# Shaping a nanobody against an archaeal 4VR domain

An arginine juts from one helix of our target, an archaeal 4-vinyl reductase 4VR domain-containing protein, offering both a charged tip and a long, greasy stem. Around it lies a site made of helices, strands and loops. Our binder is a nanobody.

Target sequence: MSLTLSEERSCLYASGDILGKEMAKKLNKVKNVEDFLSEILSKGKDLLSFEYEMTGENEAYIVIKKSIFWEIVDKTSIYKIKKAGCTSERLFLETALRDFFPRAMVLKSGCRAEGDDRCRLKLYLEKID

Starting nanobody: QVQLQESGGGLVQAGGSLRLSCAVSGSVRNIISMDWYRQAPGKQRELVASLEVLESPNYADSVKGRFTITRDNAKNTVYLQMNSLKPEDTAVYYCHARLRLVSNYYDDEDYWGQGTQVTVSS

Backbone model:
């Protein structure tokens, strides 16, 4: 293996960004957060599968079920890049959502790399004063 | 460069009140959480109050009903209003923030203040 740990993490982060941008091009008529999540579950199921609960009009709680980012992390056996699995999921969703709502935020609220059973995310549109 | 600047500590008699402030400066894109910890002599640092985006404030049992954490988003400042102070509240109080920086949106970063002393005399 010729890549350093820092380079491997950077590649996984970049894949989250790139896939998020490409996913956004495939989504249609996203008017709000719930439309976005429904579109991802329909058109992005091979990349990311999740359950969600709306906690406000444009706020959601997400529990990740399947993730290509974690399939990569699980196969590498490099424990120090495990945090990149959750970060890449966050970047994928945030980058895709920001194509429609530039003030969108996706936050980690639970992480498999930190001992949780699943990655959990919060997703919301930040209000502008 | 990001800095957390604490203020408002001091000496107060039991039953009195203090308000701590923690201001965040630097190129910060978002403040994800702001928390107060305290460390008394001979004890481990403990969480006192926490304010995370989208969540209700959370408090240690020992301060519930007496302390209130609030945030002024326009000033990037968090406050800890401490009422009905007891000698047992004597400690160094530390501000902690989890921040998303303009320069690094891949990972959120943790920052600590240098601490402010609170002394409650009987």
């Amino acid at each position: 293996m010729s890549l350093t740990l820092s380079e491997e993490r950077s590649c996984l982060y970049a894949s989250g960004d790139i896939l998020g941008k490409e996913m956004a091009k495939k989504l249609n008529k996203v008017k709000n957060v719930e439309d976005f999540l429904s579109e991802i579950l329909s058109k992005g199921k091979d990349l990311l599968s999740f359950e969600y609960e709306m906690t406000g009009e444009n706020e959601a709680y997400i529990v990740i079920k399947k993730s290509i980012f974690w399939e990569i992390v699980d196969k590498t056996s490099i424990y120090k890049i495990k945090k990149a699995g959750c970060t890449s999921e966050r970047l994928f969703l945030e980058t895709a959502l920001r194509d429609f709502f530039p003030r969108a935020m996706v936050l980690k609220s639970g992480c498999r790399a930190e001992g949780d059973d699943r990655c959990r995310l919060k997703l919301y549109l930040e209000k502008i004063d | 460069q990001v800095q957390l600047q604490e203020s408002g500590g001091g000496l107060v008699q039991a039953g009195g009140s203090l308000r701590l402030s923690c201001a965040v400066s630097g190129s910060v894109r978002n403040i994800i959480s702001m928390d107060w910890y305290r460390q008394a002599p001979g004890k481990q640092r403990e969480l006192v109050a926490s304010l995370e985006v989208l969540e209700s404030p959370n408090y240690a049992d020992s301060v519930k009903g007496r302390f209130t954490i609030t945030r002024d988003n326009a000033k990037n400042t968090v406050y800890l209003q401490m009422n009905s102070l007891k000698p047992e509240d004597t400690a160094v109080y530390y501000c902690h923030a989890r921040l998303r920086l303009v320069s690094n949106y891949y990972d959120d970063e943790d920052y600590w203040g240098q601490g402010t002393q609170v002394t409650v005399s009987s």

Residues are numbered sequentially along each chain, not by an antibody scheme. Every structure and outcome here is a computed prediction, and real binding may differ.

That arginine is the target's R90. At the start, the binder's CDR3 loop lies beside it, while CDR1 and CDR2 reach the strands. Each variant is compared with the working design, the best so far.

## 1. I32V

Suppose we introduce I32V into the binder: what happens to binding? It would likely improve. In CDR1, I32 rests against the target's L107, which the shorter valine only grazes. The binder's N30, V53 and N73 gain contacts with the target's R103 backbone, M105 and E126 respectively, so trimming may let the neighbors settle closer. We keep I32V.

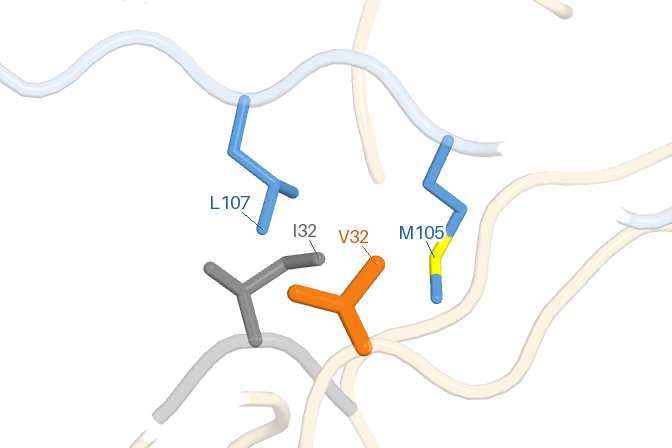
I32V near target M105 and L107, with the old side chain gray, the new one orange and target residues blue. These views use one predicted model apiece and draw its polar contacts as dashes; some don't hold up in repeat predictions, and the text doesn't count them.

## 2. R100S/Y106H

Does R100S/Y106H damage binding? It does, severely, in the prediction. In CDR3, R100 forms a salt bridge with the target's E94 and a hydrogen bond to its V106 backbone, while Y106 leans on target Y13 and L91. The variant cannot be placed reliably. Serine lacks arginine's reach and histidine offers less hydrophobic surface; either could matter.

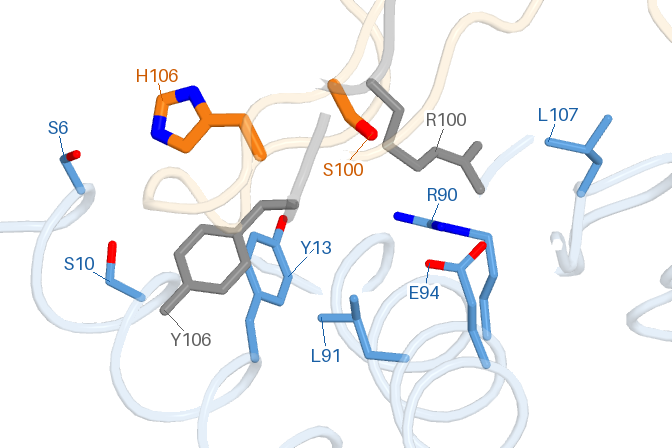
R100S/Y106H with target Y13, R90, L91 and E94.

## 3. R29E/L54K

Is R29E/L54K better, worse or a tie? Much worse, by prediction. CDR1's R29 lies against the target's like-charged R98, so glutamate looks attractive. But CDR2's L54 nestles among target E59, K122 and Y124, where lysine would add charge beside another lysine. No dependable pose emerges, and we cannot separate the two effects.

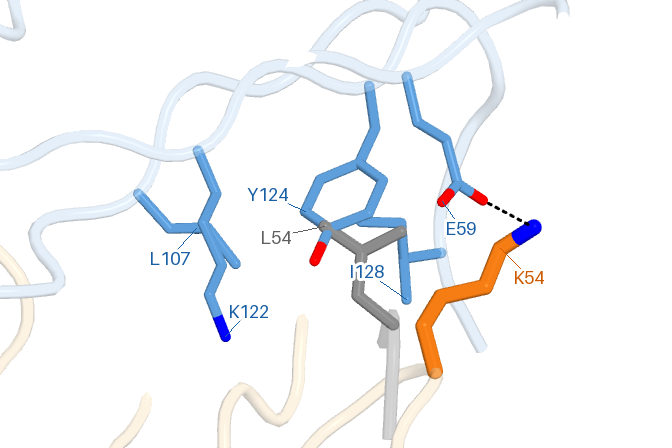
L54K with target E59, K122 and Y124.

## 4. V53A

What happens to affinity with V53A? Predicted affinity falls. In CDR2, valine covers the target's M105 and L107, whereas alanine meets Y124 instead, and the binder's N30 loses its hydrogen bond to the target's R103 backbone. In this setting, the smaller side chain seems to give up useful packing.

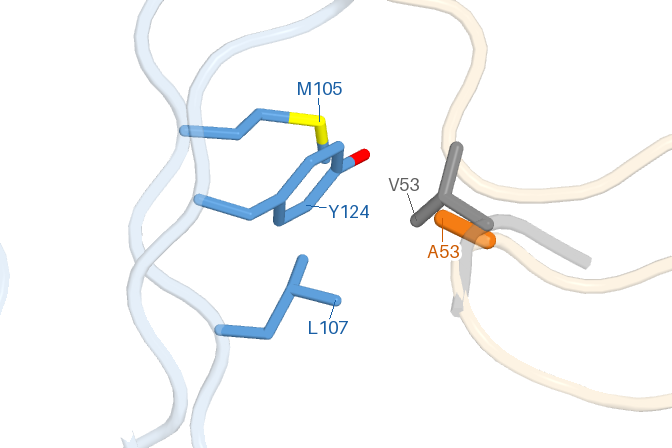
V53A with target M105, L107 and Y124.

## 5. R100Y/Y106M

Is binding preserved with R100Y/Y106M? No, it is expected to drop sharply, and the placement is uncertain. Tyrosine is large but cannot replace the salt bridge to target E94, and methionine has no ring to lay against target Y13. Bulk alone appears insufficient for this CDR3 pair.

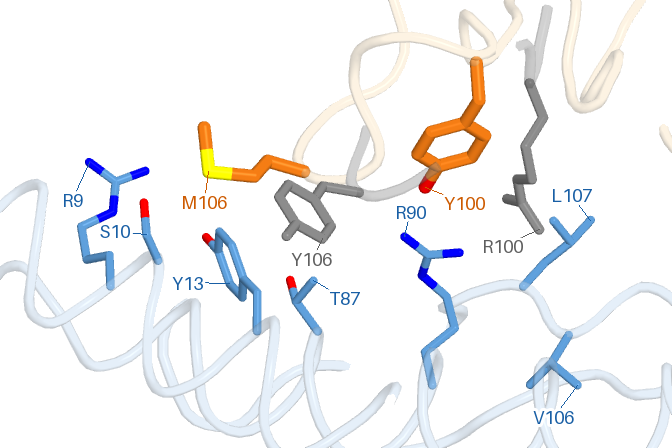
R100Y/Y106M with target Y13, R90 and V106.

## 6. N30G/D107L

What if we introduce N30G/D107L? Binding would likely improve. Glycine in CDR1 surrenders N30's hydrogen bonds to target R98, E126 and the R103 backbone. In CDR3, D107 has no lasting contact by now, and leucine brushes target Y13, T87 and R90.

The binder's V32 now packs against target L107, and its R100 against target R90 and M105, although its V53 leaves M105. Better seating may outweigh the lost hydrogen bonds, but neither mutation can claim the credit alone. Both carry forward.

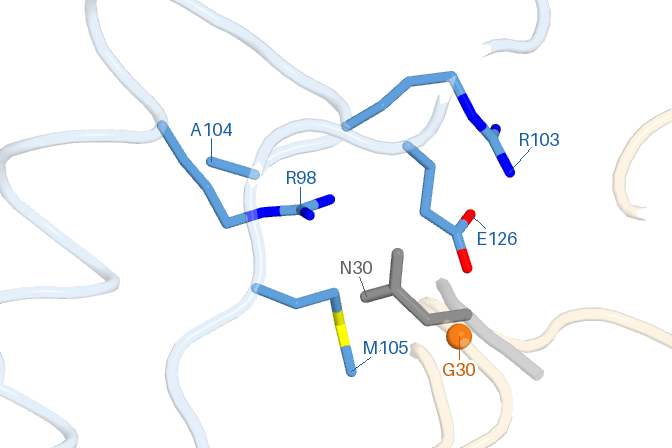
N30G with target R98, R103, M105 and E126.

## 7. Y106F/L107S

Does Y106F/L107S harm binding? Yes, modelled binding suffers badly. The binder's Y106 now touches target Y13, A14, D17 and L91, and hydrogen-bonds to D17 and, through its backbone, R90. Phenylalanine keeps only Y13, and the binder's S107 finds no regular partner. The missing tyrosine hydroxyl is a plausible cause, though losing leucine may contribute.

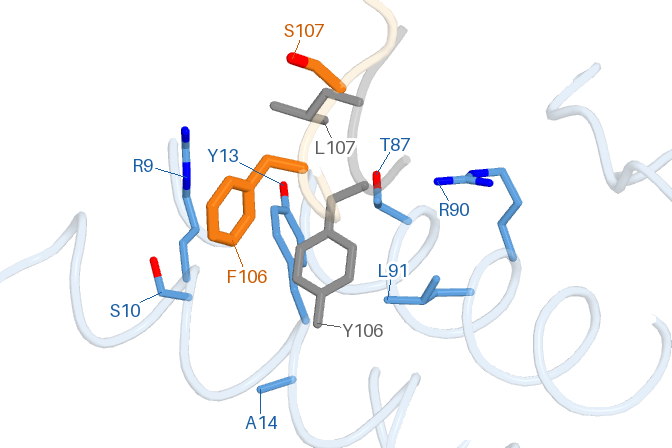
Y106F/L107S with target Y13, A14, R90 and L91.

## 8. S56P

Would you call S56P better, worse or a tie? A predicted tie. Neither serine nor proline at this CDR2 position holds on to the target. The binder's L107 gains packing against target Y13, without evident benefit, so serine stays.

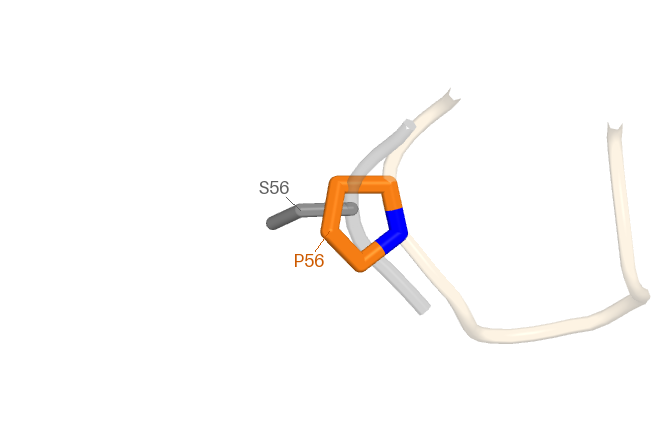
S56P, with no target residue close enough to draw.

## 9. G30S/R100P

How does affinity respond to G30S/R100P? Computed affinity plunges. The binder's G30 only skims target M105 and E126, but its R100 engages R90, E94, M105 and V106. Proline has no charge and constrains the loop, making it the likelier culprit, though with two mutations and no trustworthy pose, that remains an inference.

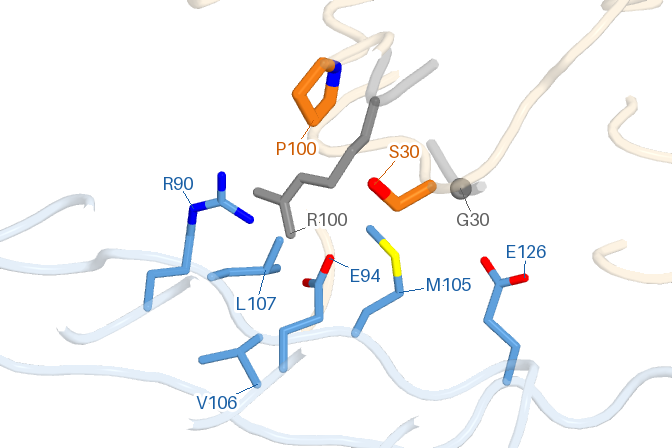
G30S/R100P laid onto the earlier design's pose, with target R90, E94, M105 and E126.

## 10. E55Q

Does binding survive E55Q? Yes, it is predicted to be essentially preserved. CDR2's salt bridge to target K122 fades to a light touch, while the binder's N73 gains a hydrogen bond to the target's K127 backbone and its L107 meets Y13. The bridge seems dispensable, or its loss is offset. With nothing gained overall, E55 stays.

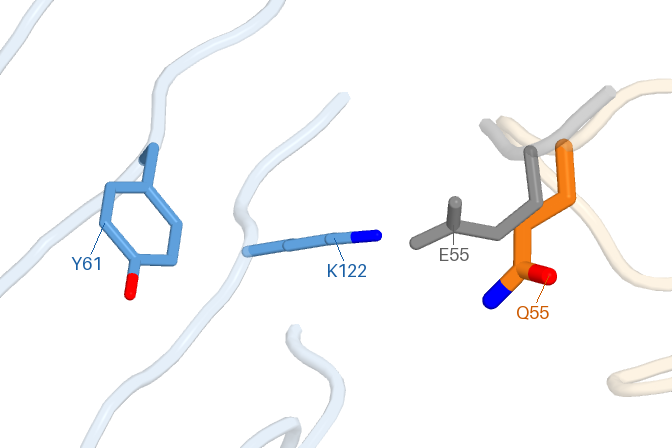
E55Q with target Y61 and K122.

## 11. Y106V

Suppose the binder takes Y106V: what follows? Binding would probably weaken. Valine retains packing against target Y13 and L91 and the backbone hydrogen bond to R90, but reaches neither A14 nor D17. The binder's Y105 also stops packing against D17. This lone mutation suggests that tyrosine's length and polar tip earn their place.

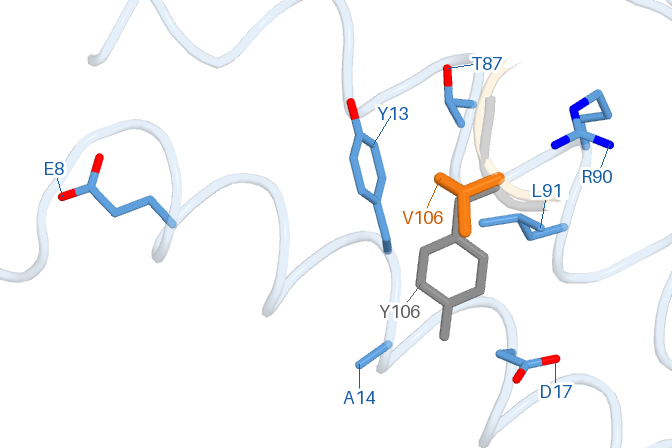
Y106V with target Y13, A14, D17 and L91.

## 12. V28I/V53A

Does V28I/V53A damage binding? It doesn't; predicted binding improves. CDR1 position 28 has no sustained target contact with either residue. Alanine at 53 gives up target L107, keeps Y124 and adds a backbone hydrogen bond to K122. The binder's N73 also bonds to the target's K127 backbone, and its L107 packs against Y13.

Why does V53A hurt in variant 4 but appear in a gain here? Perhaps I28 or the intervening N30G/D107L changes how the loops sit; the contacts cannot settle it. Both mutations join the working design.

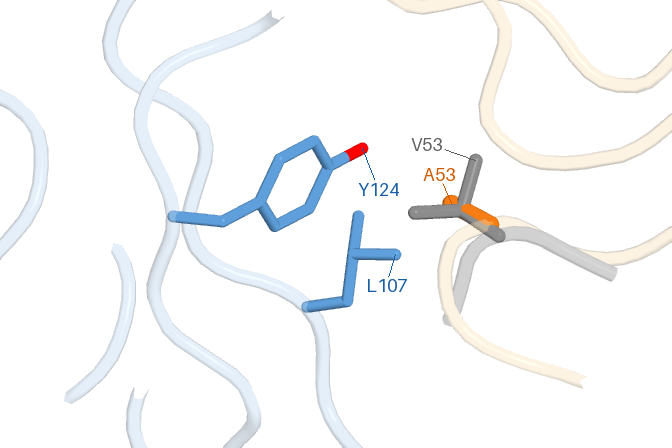
V53A with target L107 and Y124.

## 13. I31H/L54Y

Where does I31H/L54Y land: better, worse or level? Far worse, as modelled, with no convincing pose. CDR1's I31 lightly touches target Y124 and E126, and histidine makes that spot more polar. Tyrosine may be too bulky for leucine's niche among target E59, K122 and Y124. Either could be responsible.

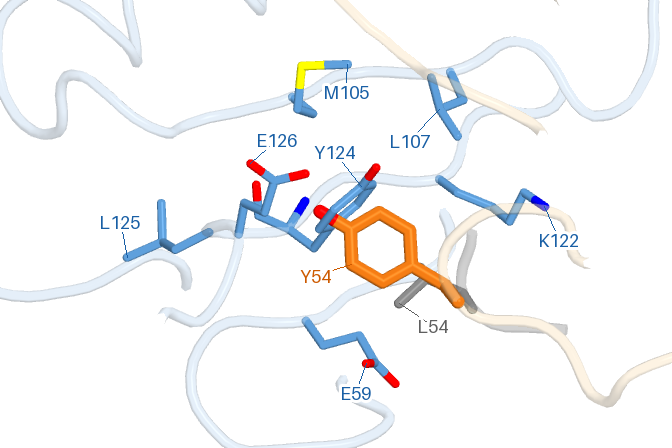
L54Y laid onto the earlier design's pose, with target E59, K122 and Y124.

## 14. R29T/V32I

What becomes of affinity with R29T/V32I? It is predicted to fall steeply. The binder's R29 now forms a salt bridge with target E94; threonine loses it, making just a backbone hydrogen bond to R98. Isoleucine at 32 still meets target L107 but undoes variant 1. The binder's A53 and Y106 also lose hydrogen bonds to target K122 and D17, suggesting a disturbance across the interface.

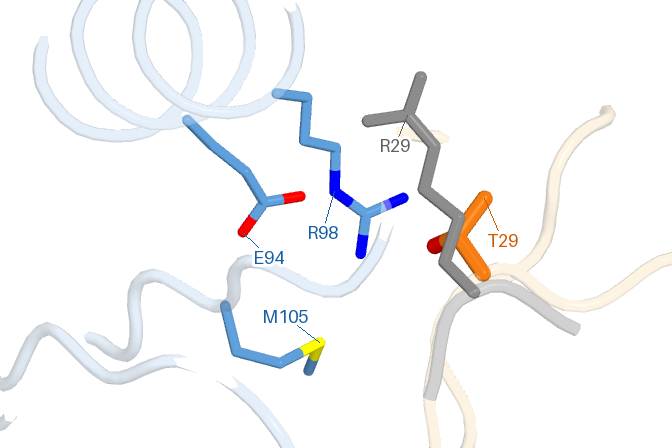
R29T with target E94, R98 and M105.

## 15. L54D/Y105S

Is binding maintained with L54D/Y105S? No, expected binding is greatly reduced, and the pose is unresolved. CDR3's Y105 hydrogen-bonds to target D17 and packs against L91, a span serine is unlikely to cover. Aspartate at 54 would trade hydrophobic packing for a negative charge near target E59. Both changes plausibly cost something.

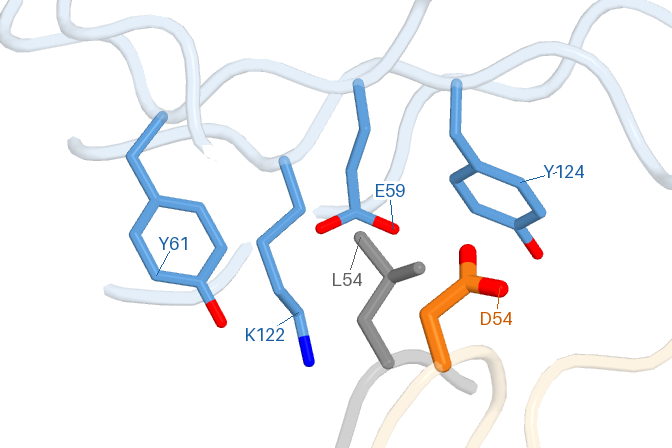
L54D laid onto the earlier design's pose, with target E59, K122 and Y124.

## 16. L54I/Y105L

What if we introduce L54I/Y105L? Binding would probably weaken greatly. Isoleucine keeps target E59 and Y124 but misses K122. Leucine at 105 loses target D17 and only grazes R90 and L91. The binder's A53 and Y106 lose their bonds to K122 and D17 too, and new backbone bonds from its R29 and N73 do not compensate. Hydrophobicity alone seems insufficient for this pair.

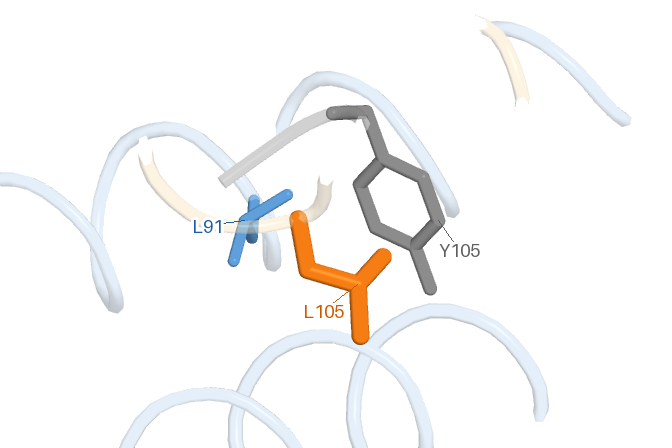
Y105L with target L91, the old binder laid onto the new pose.

## What does this target want?

The best design is variant 12, carrying V28I/N30G/I32V/V53A/D107L. It is predicted to bind far better than the start, with moderate confidence in its interface.

Final nanobody: QVQLQESGGGLVQAGGSLRLSCAVSGSIRGIVSMDWYRQAPGKQRELVASLEALESPNYADSVKGRFTITRDNAKNTVYLQMNSLKPEDTAVYYCHARLRLVSNYYLDEDYWGQGTQVTVSS

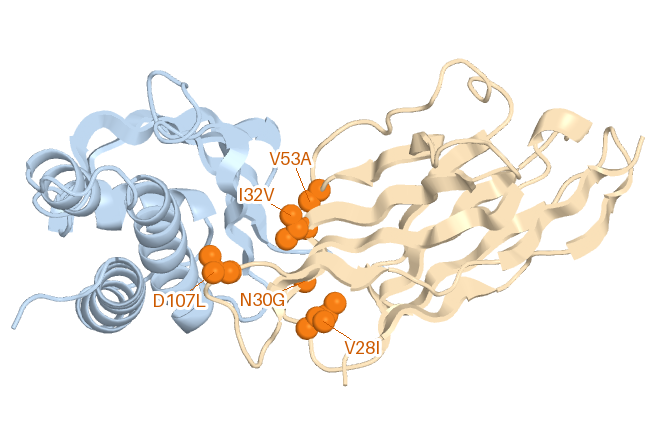
The final complex, with the target pale blue, the binder pale orange and side chains that differ from the start as orange spheres.

On the helices, the predictions favor tyrosines at binder positions 105 and 106, pairing ring packing against target L91 with hydrogen bonds to D17; Y106 also covers Y13, as does the binder's L107. They favor arginines at 29 and 100, which reach target E94 despite nearby positive charges. On the strands, they favor leucine at 54 against target E59, K122 and Y124, and valine at 32 against target L107. Small residues at 30 and 53 fit in this combination, while 55 and 56 tolerate the changes tried.

The predictions argue against shortening the tyrosines, neutralizing the arginines, or giving position 54 charge, bulk or different branching. Of these positions, only 106 is tested alone, so the other warnings rest on paired mutations.